The starting design was an antibody Fv set against Sm protein F from Microsporidia.

Target sequence: MDQISERENPKQFLANRIGKDVKVVLKWGIEYEGILGLVDKYFNIYLKNATEIVGSETTGMVGDILIRCNNIKTIQSKSK

Starting design: VH: EVQLQESGTELVKPGASVKISCKASGYNFEDYSMHWVKQRPEQGLEWIGYIILEFDLVKYNEKFKVKATLTADQSSSTAYMQLNSLTSEDSAVYFCKRYDFLESYDDYWGQGTTLTVSS VL: DIELTQSPSSLSASLGGKVTITCKASQDVGKWLGWYQHKPGKGPRLLIHYASKLVPGIPSRFRGSGSGRDYSFSISNLEGGDIATYYCLQDLRGFTFGGGTKLEIK

Binder residues are marked HC (heavy chain) or LC (light chain), unmarked residues belong to the target, and numbering runs sequentially along each chain. All structures and outcomes were computed, with no binding measurements behind them.

CDR-H2 lay along a target helix, with HC E54 hydrogen-bonded to K11 through backbone, HC F55 against K11 and V39, and HC L57 on A15. From CDR-H3, HC F101 covered L38 on a neighboring strand. LC W32 rested against Y46 and K48 and, like LC Y50, hydrogen-bonded to D64 in a loop. In CDR-L3, LC D91 made a backbone hydrogen bond to K48, while LC L92 and LC R93 met I35. Each new design was compared with its parent, the best design up to that point.

## Design 1: LC L92K/R93F

In CDR-L3, LC L92 had lain against I35 and K48, while LC R93 touched I35 and formed a salt bridge with D21. Predicted affinity was lower after these substitutions, and the complex could not be modelled reliably. Phenylalanine cannot keep a salt bridge, and the new lysine would have brought positive charge toward K48. Either could have been responsible.

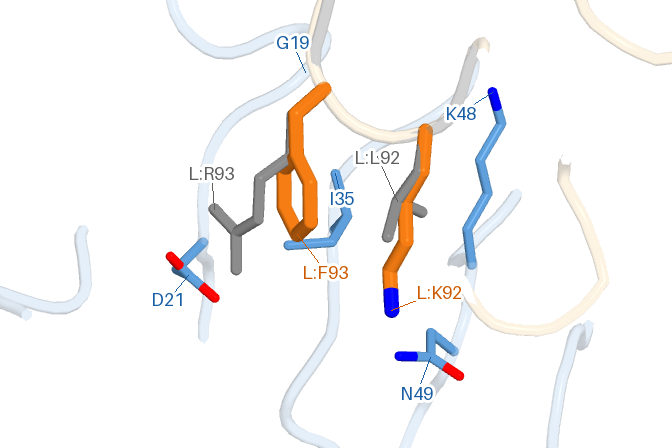
LC L92K/R93F laid onto the parent's pose near D21, I35 and K48, with old side chains in gray, new ones in orange and target residues in blue. Each close-up shows one of several predicted models, with close polar atoms joined by dashes; the discussion ignores those that don't recur across predictions.

## Design 2: HC L57I, LC L92F

These substitutions kept both positions hydrophobic, replacing the HC leucine on A15 and the LC leucine against I35 and K48. The pair was computed to be unfavorable, and no dependable pose emerged. Shape may have mattered, since isoleucine branches nearer the backbone and phenylalanine needs more room, but the two effects could not be separated.

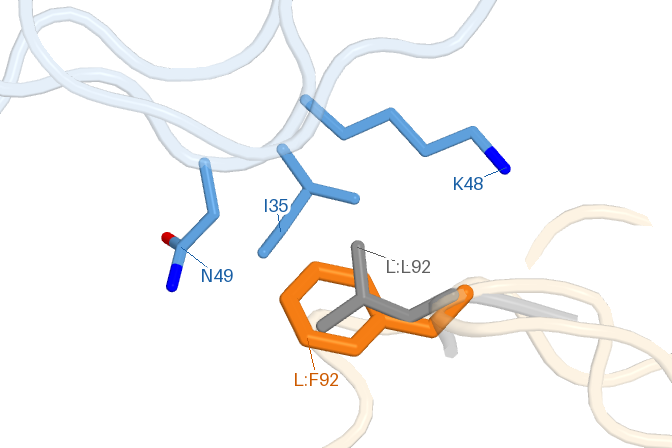
LC L92F beside target residues I35, K48 and N49.

## Design 3: HC L57V, LC R93I

Valine shortened the HC side chain resting on A15, and isoleucine replaced the LC arginine paired with D21. By the model, this design was less likely to bind, and its placement was uncertain. As in design 1, the charge partner for D21 was gone. That was a plausible cause, although the valine's own effect remained unknown.

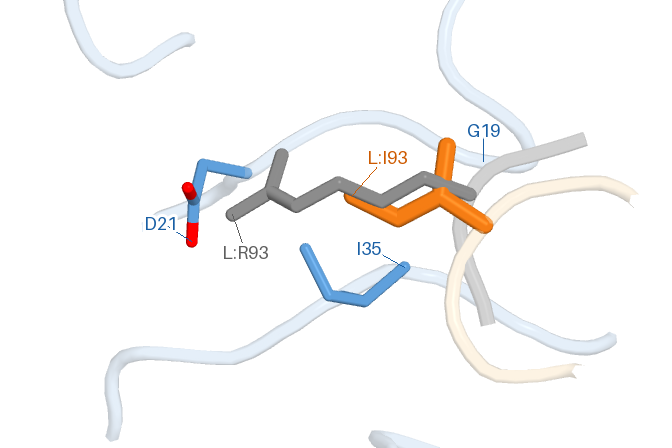
LC R93I near target residues G19, D21 and I35.

## Design 4: HC F55L, LC L92D

HC F55 had pressed its ring against K11 and V39, and LC L92 had offered a nonpolar surface to I35 and K48. With leucine and aspartate in their places, predicted affinity was lower and the binding geometry was unresolved. Aspartate could in principle attract K48, but it is a poor neighbor for I35. Losing the aromatic ring may also have contributed.

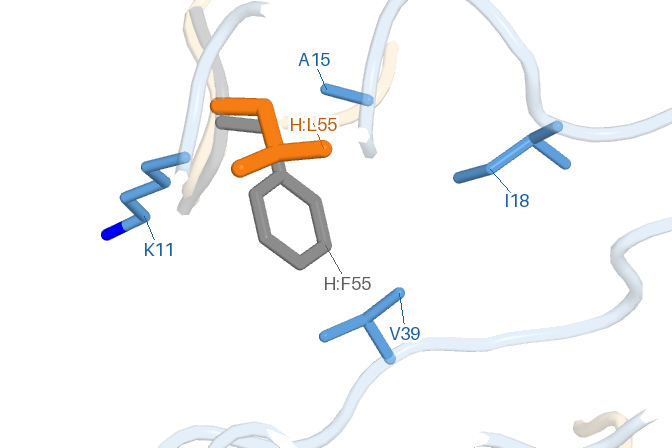
HC F55L laid onto the parent's pose among target residues K11, A15, I18 and V39.

## Design 5: HC L57H, LC G30S

Polar side chains replaced HC L57, which sat on A15, and LC G30, which only grazed N49. Predicted affinity was about the same, so the starting design remained the parent.

HC H57 hydrogen-bonded to N16 and the backbone of A15, and LC S30 to N49. HC E54 gained a salt bridge with K11, while LC Y50 lost its packing against D64. The added polar contacts perhaps did little more than repay the cost of displacing water.

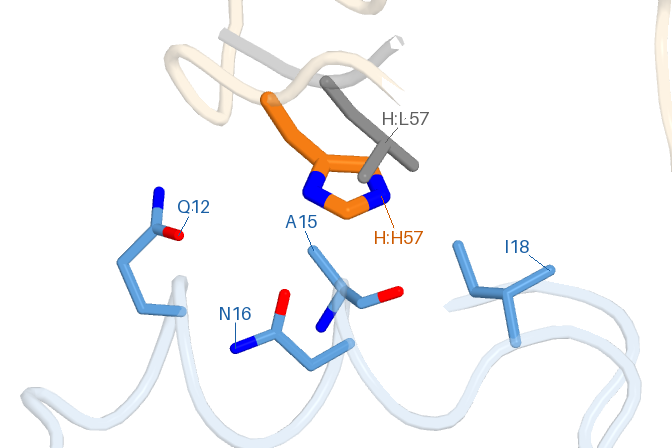
HC L57H beside target residues Q12, A15, N16 and I18.

## Design 6: HC E54D/K59L

Both substitutions fell in CDR-H2, where HC E54 had made its backbone hydrogen bond to K11 and HC K59 had just brushed A15 and N16. The combination was computed to be favorable and became the parent.

HC L59 settled against I18, a good nonpolar match. HC D54 lay against K41, their backbones hydrogen-bonded, although it also approached the like charge of D40. Elsewhere, HC Y99 gained a hydrogen bond to K48, HC F101 reached G37, and LC W32 traded Y46 for N49. LC W32 and LC Y50 stopped hydrogen-bonding to D64. With so much shifting, neither substitution could be credited alone.

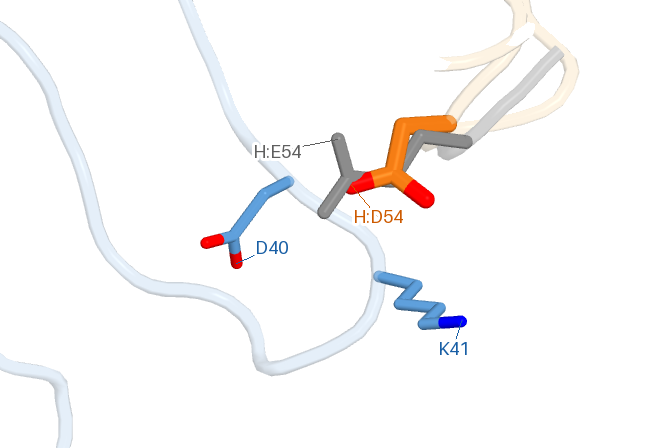
HC E54D near target residues D40 and K41, with the previous binder laid onto the new pose.

## Design 7: HC L57Y

The leucine on A15 was exchanged for tyrosine, with no other substitution. Predicted affinity was much lower, and the model found no convincing arrangement of the complex. The larger ring may have been hard to seat beside the helix in this particular parent, but there were no reliable contacts to confirm that.

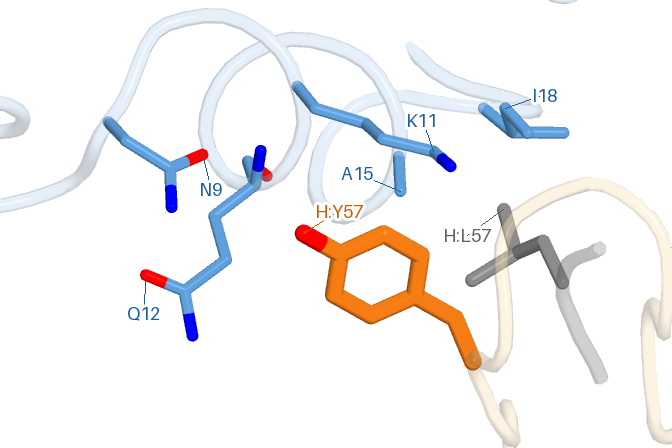
HC L57Y near target residues K11, Q12, A15 and I18.

## Design 8: HC F55R

In the current parent, HC F55 nestled among K11, L14, V39 and F43 and made a backbone hydrogen bond to K11. Arginine here was computed to be strongly unfavorable, leaving the pose in doubt. It would have put a positive charge into a largely nonpolar patch bordered by a lysine, probably a poor exchange for the ring.

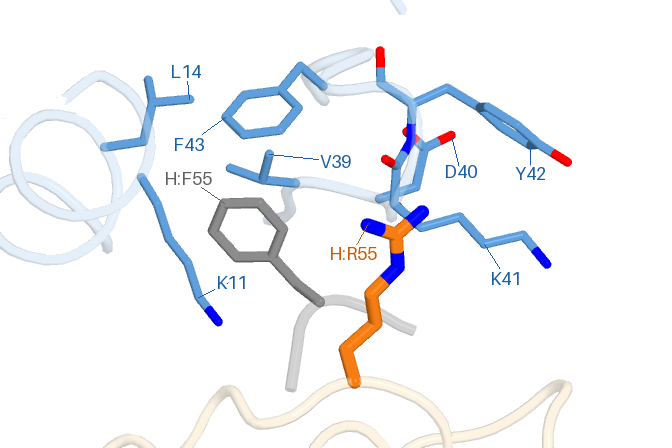
HC F55R laid onto the parent's pose near target residues K11, L14, V39 and F43.

## Design 9: HC D54Q/F101I

HC D54 had sat against K41 and near D40. HC F101 had covered G37, L38, Y46 and K48, with a backbone hydrogen bond to Y46. The model rated the substituted design about as likely to bind as the parent, which was retained.

Neutral HC Q54 rested on D40 without the charge conflict but no longer met K41. HC I101 covered the same residues, minus the hydrogen bond. LC W32 and LC Y50 regained hydrogen bonds to D64, while HC I52 left L38 and HC Y99 released K48. Gains and losses apparently balanced.

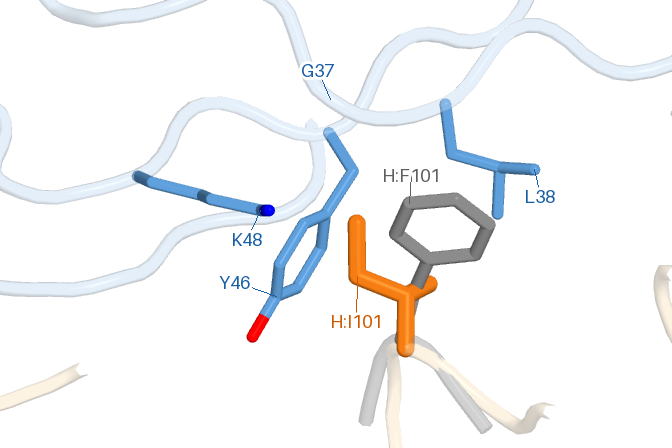
HC F101I against target residues G37, L38, Y46 and K48.

## Design 10: HC I52M/L102V

HC I52 had leaned on L38, and HC L102 on Y46. Substituting methionine and valine made binding far less likely by the model, with no trustworthy pose. The chemistry stayed nonpolar, so fit was the likelier problem: methionine is longer and more flexible, and valine might fall short of Y46. Their separate costs were unknown.

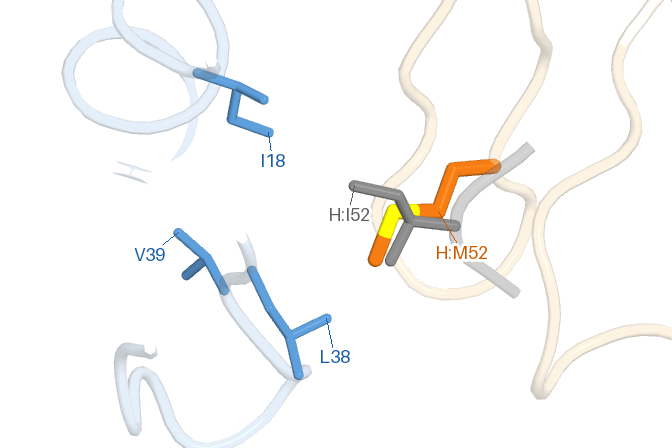
HC I52M near target residues I18, L38 and V39.

## Design 11: HC F55V

Valine replaced the ring that lay among K11, L14, V39 and F43. Predicted affinity was lower.

HC V55 kept the backbone hydrogen bond to K11 but none of the packing. HC D54 gained a hydrogen bond to the K41 backbone, while the contacts of HC I52 with L38, HC Y99 with K48 and LC W32 with N49 disappeared. Together with the arginine result, this suggested that the patch needed a large nonpolar side chain.

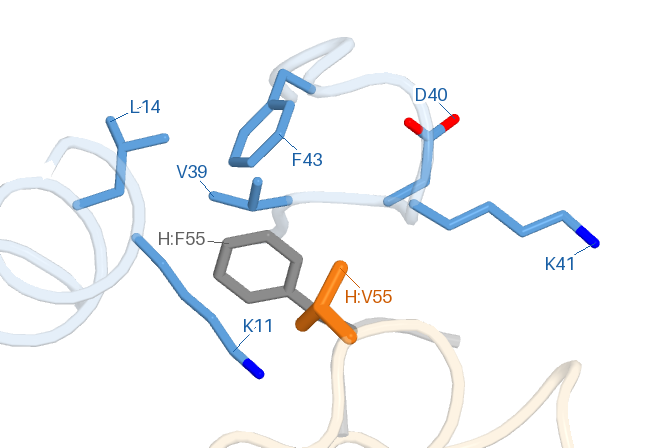
HC F55V among target residues K11, L14, V39 and F43.

## Design 12: HC L57Y, LC W32Y

Tyrosines replaced HC L57, on A15, and LC W32, which lay against K48, N49 and D64. By the model, this design was more likely to bind, and it became the parent.

LC Y32 kept those neighbors and added hydrogen bonds to D64 and the backbone of N49. HC Y57 stayed on A15 and hydrogen-bonded to N16, while HC F55 reached A15 and HC D54 bonded to the K41 backbone. Since HC L57Y alone had fared so poorly in the same parent, LC W32Y made the difference, probably by anchoring a hydroxyl among polar groups.

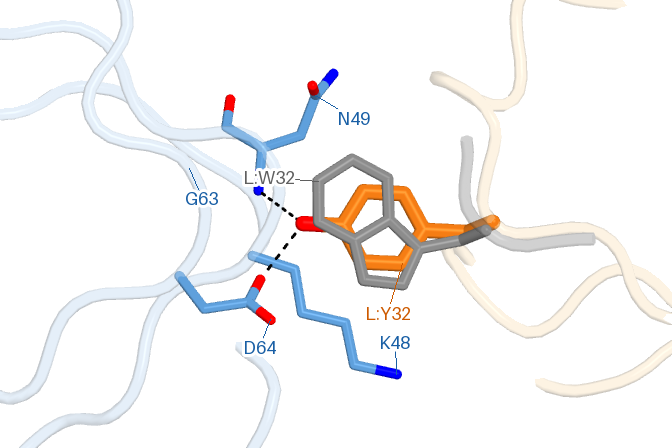
LC W32Y beside target residues K48, N49, G63 and D64.

## Design 13: HC D100H

HC D100, in CDR-H3, had made no persistent contact with the target. Histidine left predicted affinity essentially unchanged and was not carried forward. It only skimmed L38, presumably too lightly to matter.

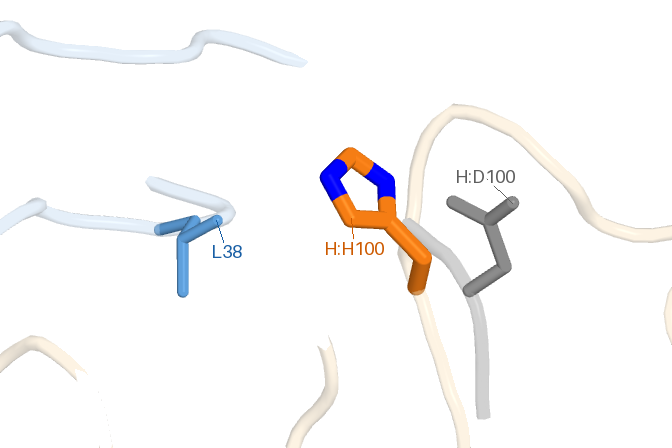
HC D100H near target residue L38.

## Design 14: LC V29I

This substitution added a methylene group to a CDR-L1 residue that had no lasting contact with the target. It was computed to be roughly neutral, and the parent stood. LC I29 likewise stayed clear of the target. A salt bridge appeared between LC D91 and K48, without an evident benefit.

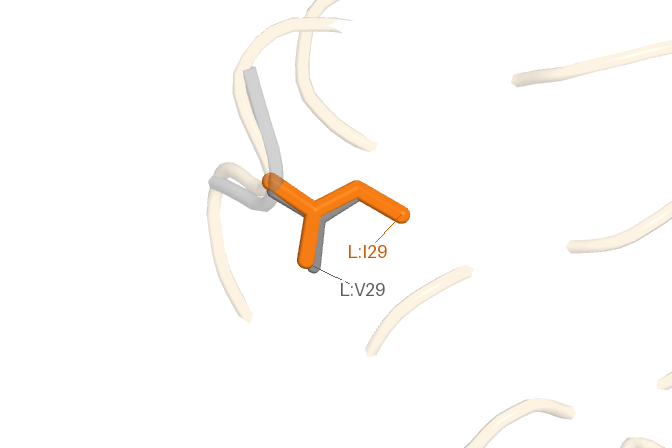
LC V29I, with no target residue close enough to be drawn.

## Design 15: HC Y57V

The tyrosine that rested on A15 and hydrogen-bonded to N16 was cut back to valine. Predicted affinity was higher, and this design became the parent.

HC V57 kept the A15 contact and gave up N16. The salt bridge between LC D91 and K48 appeared again, though design 14 suggested it was not enough by itself. A compact side chain probably sat more easily against the helix. In hindsight, LC R93I looked the likelier liability in design 3, although that parent differed.

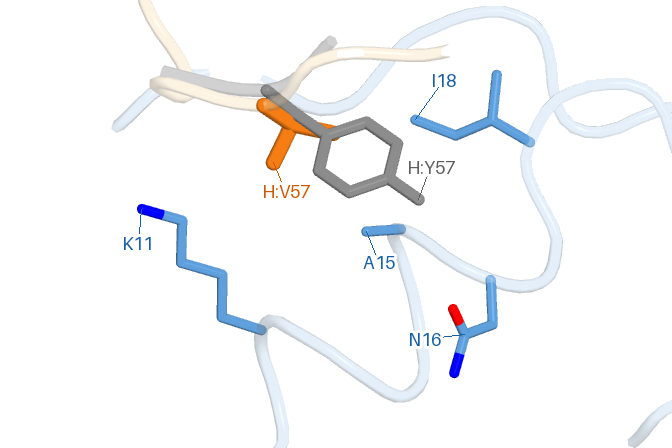
HC Y57V beside target residues K11, A15, N16 and I18.

## Design 16: LC Y32F

This substitution removed only the hydroxyl from LC Y32, which had been hydrogen-bonded to D64 and the N49 backbone. The change was computed to be unfavorable and was not kept.

LC F32 still lay against K48 and N49, but the hydrogen bonds and all contact with D64 were gone, as was the salt bridge from LC D91 to K48. Small gains in CDR-H2, near D40 and K41, did not compensate. The hydroxyl thus appeared central to tyrosine's advantage here.

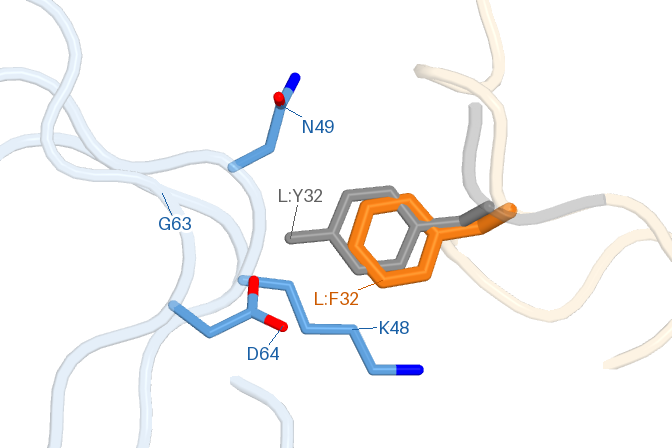
LC Y32F near target residues K48, N49, G63 and D64.

## What the predictions favored

Design 15 was the best overall, carrying HC E54D/L57V/K59L and LC W32Y. Its predicted affinity was much higher than that of the starting design, and its interface was modelled with confidence.

Final design: VH: EVQLQESGTELVKPGASVKISCKASGYNFEDYSMHWVKQRPEQGLEWIGYIILDFDVVLYNEKFKVKATLTADQSSSTAYMQLNSLTSEDSAVYFCKRYDFLESYDDYWGQGTTLTVSS VL: DIELTQSPSSLSASLGGKVTITCKASQDVGKYLGWYQHKPGKGPRLLIHYASKLVPGIPSRFRGSGSGRDYSFSISNLEGGDIATYYCLQDLRGFTFGGGTKLEIK

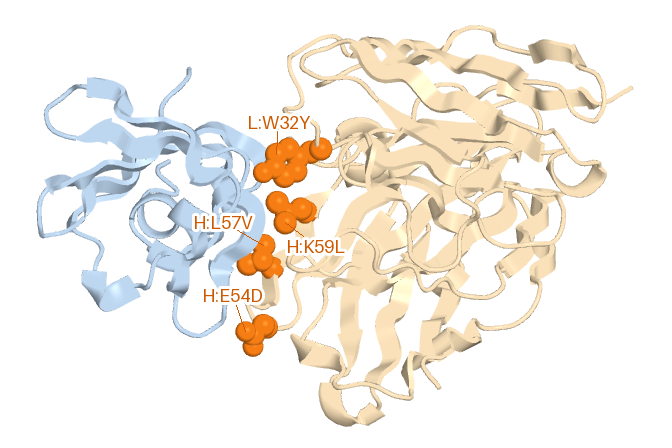
The whole final complex, with the target in pale blue, the binder in pale orange and side chains that differ from the start as orange spheres.

Along the helix and adjoining strands, the predictions favored well-fitted nonpolar side chains. Phenylalanine at HC 55 filled the patch formed by K11, L14, V39 and F43, and compact valine at HC 57 covered A15. HC L59 on I18, HC I52 and HC F101 on L38, and HC L102 on Y46 extended that surface, although these positions were varied only in pairs of substitutions.

The polar regions called for specific partners, most clearly tyrosine at LC 32, whose hydroxyl reached N49 and D64. In the final model, LC R93 paired with D21 beside LC L92 on I35, and LC D91 and HC Y99 held K48. HC D56 formed a salt bridge with K11, while HC E30 and HC D54 engaged K41, the latter despite the nearby D40.

The predictions argued against shrinking or charging HC 55, placing a bulky ring at HC 57, or removing the hydroxyl at LC 32. Less certainly, they discouraged replacing LC L92, LC R93 or the pair HC I52 and HC L102. Substitutions away from the contact surface offered little, and extra hydrogen bonds did not by themselves guarantee higher predicted affinity.